# A two-helix minibinder against an RloB-like protein

The surface that this binder covers on its target, an RloB-like protein from Campylobacterota, is made of short helical stretches and the loops beside them. It mixes hydrophobic side chains with acidic and basic ones. The binder, a chain of 65 residues, lays two helices across it.

Target sequence: MGTDDLFSKRKATKVTQLQRAKESREPYDKVLIVCEGEKTEPHYLMALRDHLKLSQANIKIDPNSDSSPTSVVKYAKELIKESPKDPYNHVFCVIDRDRHADFDTAIAQINGYRNKDTKLHSIVSNPCFEFWILLHFDYTTKLFGTSGDSPCMDLIKNNLKVFVEDYEKGDKAIMPPIIKSGLERAVANAKRANESAKRNGIDNPTTQMDELVDYLKGLKDEK

Starting binder: SREARRRRLRQTLQSHIEYVKAFEELKQEREDSSEGDPELDRAVAKSLRFARRYLAEALAAVLAA

This is the structural model for those sequences.
Amino acid sequence: MGTDDLFSKRKATKVTQLQRAKESREPYDKVLIVCEGEKTEPHYLMALRDHLKLSQANIKIDPNSDSSPTSVVKYAKELIKESPKDPYNHVFCVIDRDRHADFDTAIAQINGYRNKDTKLHSIVSNPCFEFWILLHFDYTTKLFGTSGDSPCMDLIKNNLKVFVEDYEKGDKAIMPPIIKSGLERAVANAKRANESAKRNGIDNPTTQMDELVDYLKGLKDEK
Amino acid sequence: SREARRRRLRQTLQSHIEYVKAFEELKQEREDSSEGDPELDRAVAKSLRFARRYLAEALAAVLAA
């Protein structure tokens, strides 16, 4: 039981603003997710947040217009600095492995990051985020990139297009039904694919998006 | 093997069925809502037409196998 009634006039402006910010958040972690690009990943992540019924006040999704892995990490670090009095508990950099020259540098920057309040994480999809999308429909351990296209383009053209013709054009419209119909299948398929890759000493295809989903699903169970 | 191919085709069909069903349910929920977004509604209708076409193709593939 609060004692706010006694201080309503002079302290109310400042206390009410702080209490409204705190009270607008649910009693679980404050999380930032930074992703490559401005369409596919953020539209998916926003639909996922809505599907899991998580608050926008707790779970921030912030696209980065530059698609390079190190630009995602740099932007995430800038956003951490912008909230020093209300720090994020966890920040996730959602990045693709797909032949980026700076991928290893980005991973090293994440692994070397130190902050007493905030943990910085990578969430990697190999070859790309679209492998995670495909797993909502279909399971495969195919090595992508043997068709002359980049690994990600091979996946999109030859595997994902079977399920969604207008993937990039309708990505906002299609993400909710993809998640509603296939999220649990995608998590199971990701764990299968990752276990297969580990057994075979390879990392293509893999995705850590199942770990992010499991974390997000667990947020509401902590009460 | 031929049986493995038939199994994969049926699994693909099942994914299409579940996707179209989820799409139709979400479309109905939007229609029951008072929130209007004509651009999104057009995109939903277009994408659902594609999803139904692919479902029909997946069904035809199963029946041909």

Binder helix 1 runs past the target's F137, F163, P177 and K180, while helix 2 meets the target's A173 and the loop carrying E165 and D166. Throughout, residues numbered above 100 belong to the target and the others to the binder.

All structures here are predicted, and every statement about binding is computed from them rather than measured. Each mutant is made from the best design so far, the current lead, and is compared with it.

## The aromatic side chains of both helices

The first mutant combines F to M at position 23 with F to M at position 50, and the predicted verdict is reduced binding. The binder's F23 rests against the target's I174 and P177, whereas M23 keeps only P177. On helix 2, F50 covers E165 and D166, and M50 keeps only E165. Binder Y54 gains a hydrogen bond to the backbone of K161, but A22, E25 and L26 each give up some contact. Flexible methionines probably cover these surfaces less well than flat rings, though the loss cannot be assigned to either mutation. The starting design remains the lead.

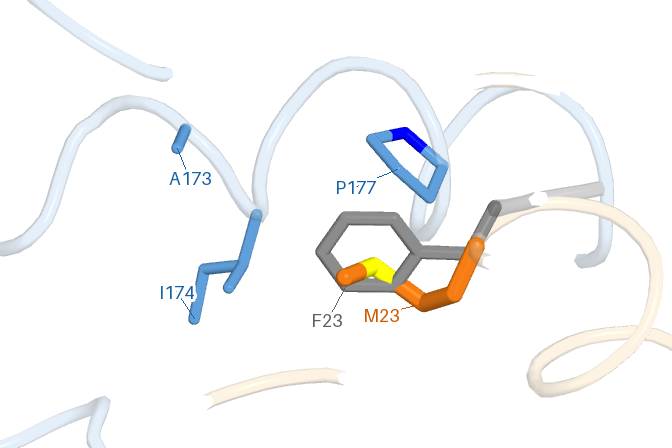
F to M at position 23, with the old side chain in gray, the new one in orange and the target's A173, I174 and P177 in blue. Throughout, dashed lines are the polar contacts of just the one model drawn; the text goes by what most predictions agree on, which may be fewer bonds.

Assuming the binder acquires S in place of F at position 23, the complex is expected to be far less stable. The ring that lay against I174 and P177 gives way to a small polar group, and the binder can no longer be placed with confidence. Serine presumably leaves this hydrophobic patch uncovered, and the mutation is dropped.

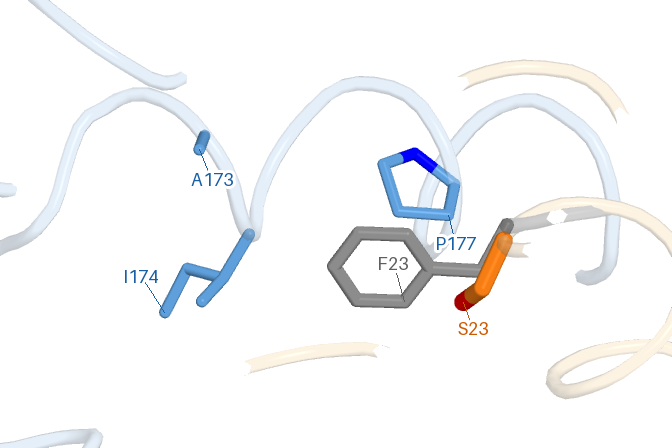
F to S at position 23, beside the target's A173, I174 and P177.

Changing Y to W at position 19 makes predicted binding much weaker. The binder's Y19 sits among the target's F137, V164, P177 and I178, and with tryptophan there no reliable complex emerges. A site with neighbors on several sides may lack room for the larger double ring. The lead keeps Y19.

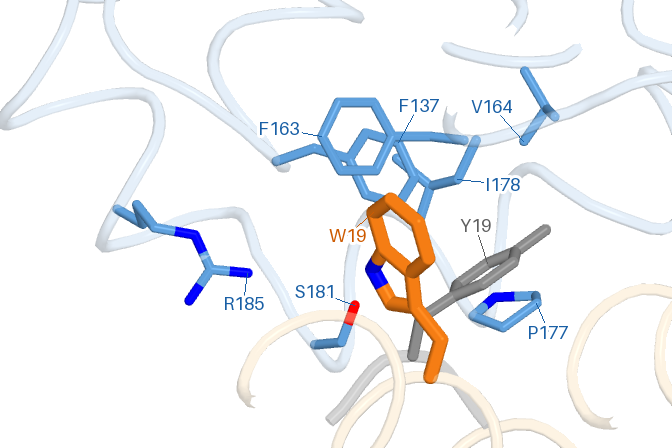
Y to W at position 19, laid onto the earlier design's pose, among target residues including F137, V164, P177 and I178.

The computed verdict on Y to F at position 54 is improved binding. The binder's Y54 touches the target's E165 and forms a hydrogen bond with it. Phenylalanine lacks the hydroxyl and gives up that bond, but lies along V162, F163 and V164 as well as E165. An exposed hydrogen bond competes with water, so the broader nonpolar contact is plausibly worth more. This mutant becomes the current lead.

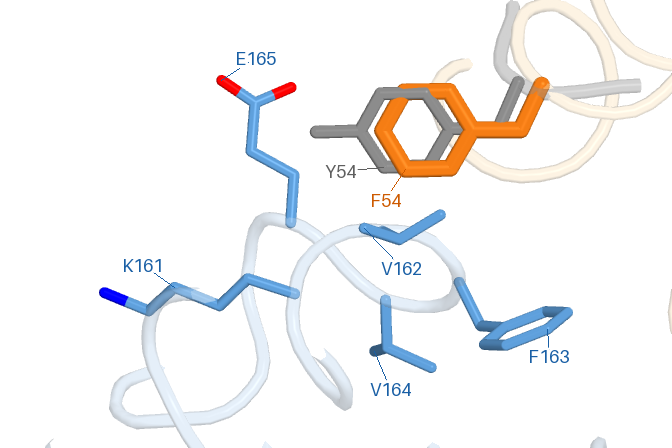
Y to F at position 54, against the target's K161 to E165.

## Helix 1 over P177 and F163

Assuming the binder acquires both A to P at position 22 and F to M at position 23, the modelled complex is far less stable. In the lead, A22 lies against the target's P177, K180 and S181, and F23 against I174 and P177. The mutant has no dependable binding position. Proline cannot donate a backbone hydrogen bond and tends to bend a helix, making it a likely culprit, but it is not tested alone. Neither mutation is kept.

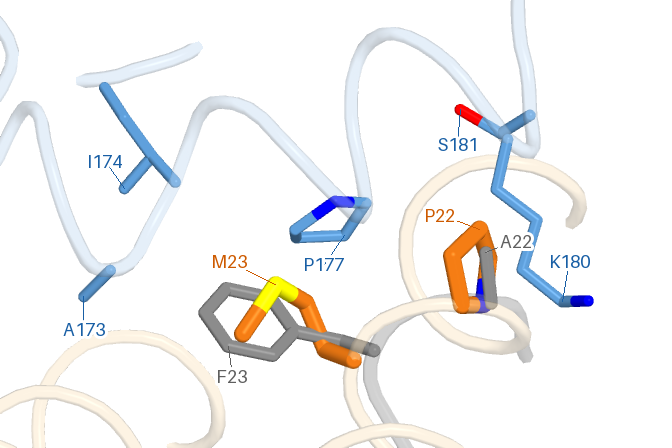
A to P at position 22 and F to M at position 23, laid onto the earlier design's pose near the target's I174, P177, K180 and S181.

Changing H to N at position 16 makes computed binding much weaker. The binder's H16 leans on the target's F163, and with asparagine the placement of the whole binder becomes uncertain. Asparagine retains polar groups but lacks the ring and is less at home in a helix, either of which could matter. H16 stays.

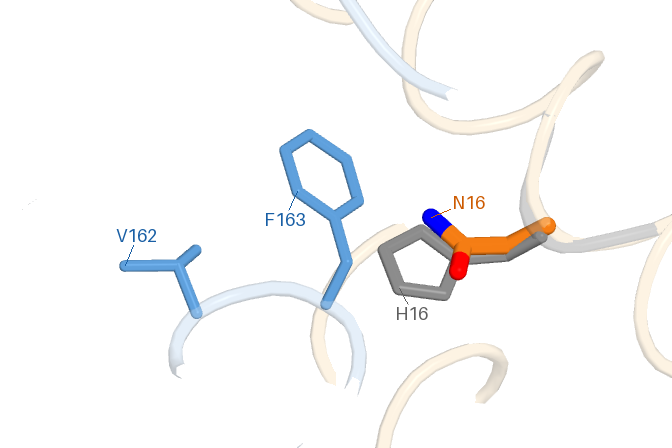
H to N at position 16, laid onto the earlier design's pose beside the target's V162 and F163.

For F to L at position 23, the predicted verdict is sharply reduced binding. L23 still reaches the target's P177 but not I174. The binder also loses the contacts of A22 with S181 and V44 with A173, and E25 fits less closely against K180. Hydrophobic character alone is evidently insufficient, and the shape of the phenyl ring may help seat both helices. The lead retains F23.

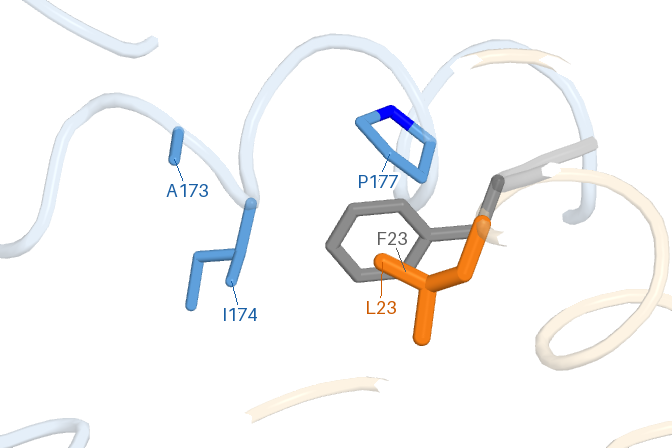
F to L at position 23, with the target's A173, I174 and P177.

## Around K180 and the E165 loop

Assuming the binder acquires E to T at position 25 together with F to W at position 54, the complex is predicted to be far less stable. The lead's E25 forms a salt bridge with the target's K180, and F54 follows the stretch from V162 to E165. No trustworthy arrangement is found for the mutant. Threonine cannot supply the negative charge and tryptophan may be too bulky, but their effects cannot be separated. Both are set aside.

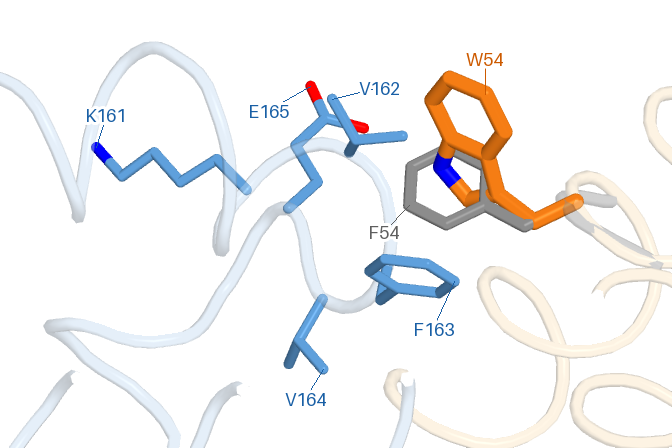
F to W at position 54, laid onto the earlier design's pose along the target's K161 to E165.

Changing F to M at position 54 makes predicted binding stronger. Of the stretch that F54 covers, M54 touches only the target's V162, while the binder's H16 gains contact with V162 and F50 with V164. The side chain's own contacts therefore do not explain the gain. A slimmer, flexible residue may let its neighbors settle closer to the target. The M54 mutant is the new lead.

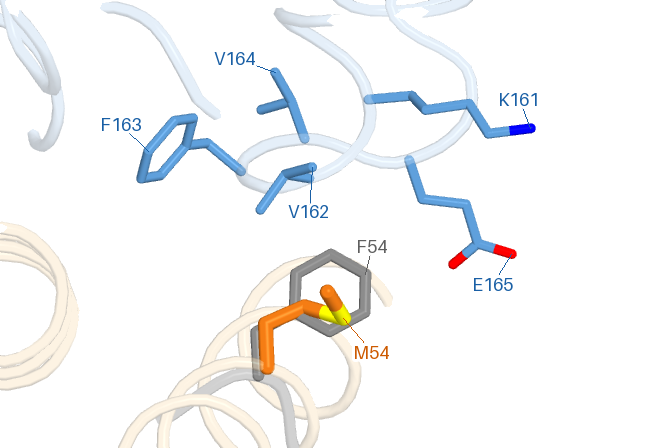
F to M at position 54, next to the target's K161 to E165.

The modelled verdict on A to E at position 22 is greatly reduced binding. E22 touches the same target residues as alanine: P177, K180 and S181. However, the binder's E25 loses its contact and salt bridge with K180, and L40 leaves K172, although S15 gains a hydrogen bond to R185. A long, charged side chain probably fits poorly where the helix approaches so closely, even with a target lysine nearby. A22 is retained.

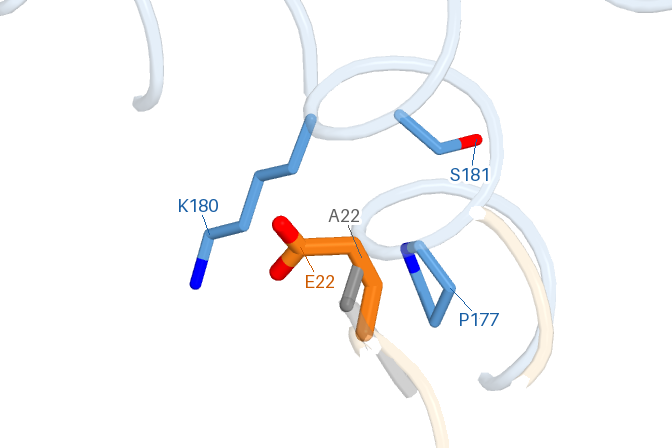
A to E at position 22, facing the target's P177, K180 and S181.

## Helix 1 beside F137 and F163

Assuming the binder acquires Y in place of H at position 16, the complex is expected to be much less stable. In the current lead, H16 contacts the target's V162 and F163, whereas the tyrosine mutant cannot be positioned reliably. Since asparagine also fares badly, the site seems to need the particular size and polarity of histidine, and not simply a ring. The lead is unchanged.

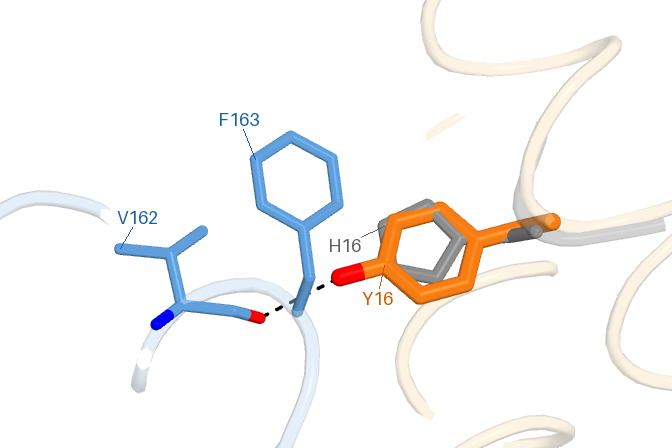
H to Y at position 16, near the target's V162 and F163.

Changing Y to H at position 19 makes computed binding far weaker. Y19 here touches the target's F137, P177 and I178, and H19 no longer reaches P177. Farther along the binder helix, A22 parts from K180 and S181, and E25 loosens against K180. Taken with the tryptophan mutant, this suggests a hydrophobic site that tyrosine fills closely, with histidine too small or too polar. Y19 stays.

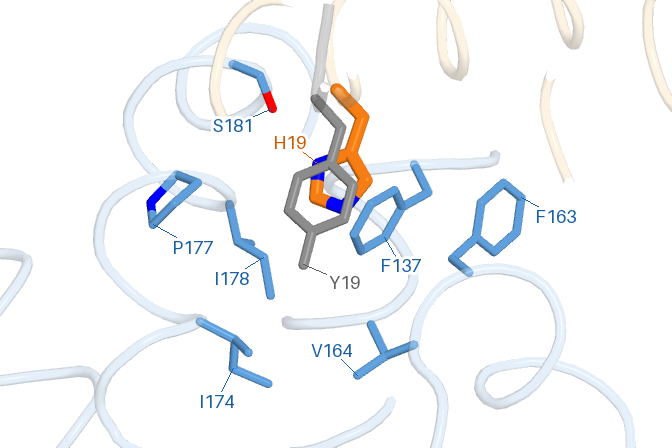
Y to H at position 19, among target residues including F137, P177 and I178.

For T to I at position 12 combined with S to R at position 15, the predicted verdict is improved binding. T12 touches the target's F163, and the more hydrophobic I12 adds V162. R15 keeps serine's contact with F137 and its hydrogen bond to that residue's backbone, and extends to F163 and R185. This puts two positive charges close together, a cost apparently outweighed.

Elsewhere, the binder's R8 gains a salt bridge with D138, S47 gains a hydrogen bond to D166, and H16 trades its packing against V162 for a hydrogen bond to that residue's backbone. F50 leaves V164 and F23 leaves I174, so reaching I174 is unlikely to be the whole value of F23. Fuller coverage around F163 may explain the improvement, but neither mutation can be credited alone. Both enter the lead.

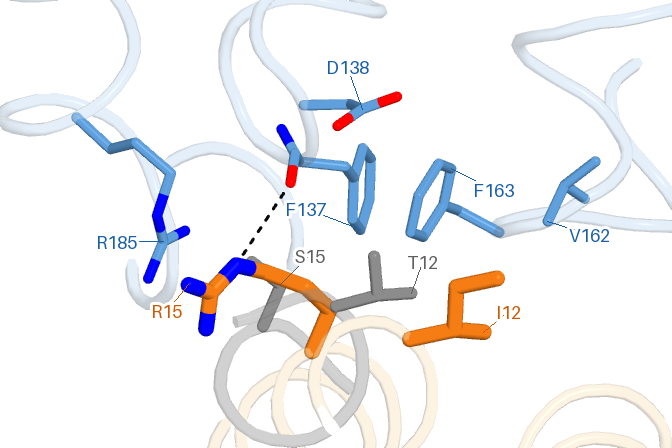
T to I at position 12 and S to R at position 15, with the target's F137, D138, V162, F163 and R185.

## Helix 2 beside A173 and D166

Assuming the binder acquires T in place of A at position 43, the complex is predicted to be about as stable as before. A43 only grazes the target's A173, and T43 makes fuller contact with it. This small addition at the margin seems to count for little, and the lead keeps alanine.

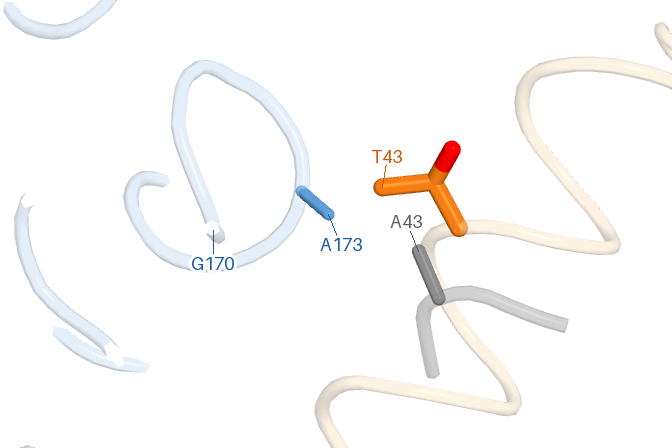
A to T at position 43, near the target's G170 and A173.

Changing F to W at position 50 makes essentially no difference to predicted binding. Both rings lie against the target's E165 and D166. The loop appears to leave room for the larger ring without offering it a new partner, so F50 stays.

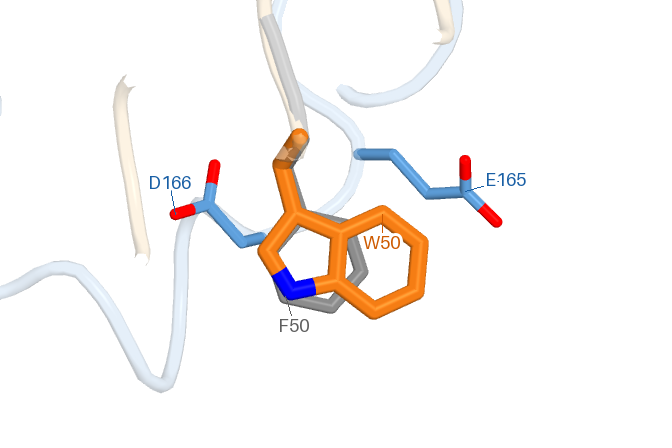
F to W at position 50, over the target's E165 and D166.

## The whole interface

The best design overall carries T to I at position 12, S to R at position 15 and, by way of phenylalanine, Y to M at position 54. Its predicted binding is far better than that of the starting design, and its interface is modelled with confidence. In this complex the binder's M54 lies against the target's F163, V164 and E165, and R53 forms a salt bridge with E165.

Final binder: SREARRRRLRQILQRHIEYVKAFEELKQEREDSSEGDPELDRAVAKSLRFARRMLAEALAAVLAA

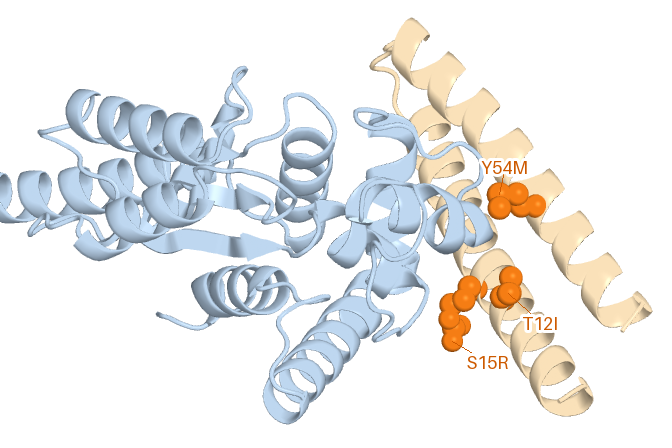
The final complex, with the target in pale blue, the binder in pale orange and the side chains that differ from the start as orange spheres.

## What this target wants from a binder

The predictions favor a closely fitted helix 1. It carries histidine at position 16 against the target's F163, tyrosine at 19 among F137, P177 and I178, a small alanine at 22, and phenylalanine at 23 over P177. Isoleucine at 12 and arginine at 15 are favored as a pair around F163. Salt bridges from the binder's R8, E18 and E25 to the target's D138, R185 and K180 border these contacts, though none is tested in isolation.

On helix 2, the predictions favor a nonpolar side chain at position 54, with methionine ahead of phenylalanine and both ahead of tyrosine. Position 50 accepts phenylalanine or tryptophan, and position 43 alanine or threonine.

The changes to avoid, by the same predictions, are a larger or smaller ring at 19, asparagine or tyrosine at 16, glutamate at 22, and serine or leucine at 23. Proline at 22, methionine at 23 or 50, threonine at 25 and tryptophan at 54 are also suspect, although each appears only alongside another mutation.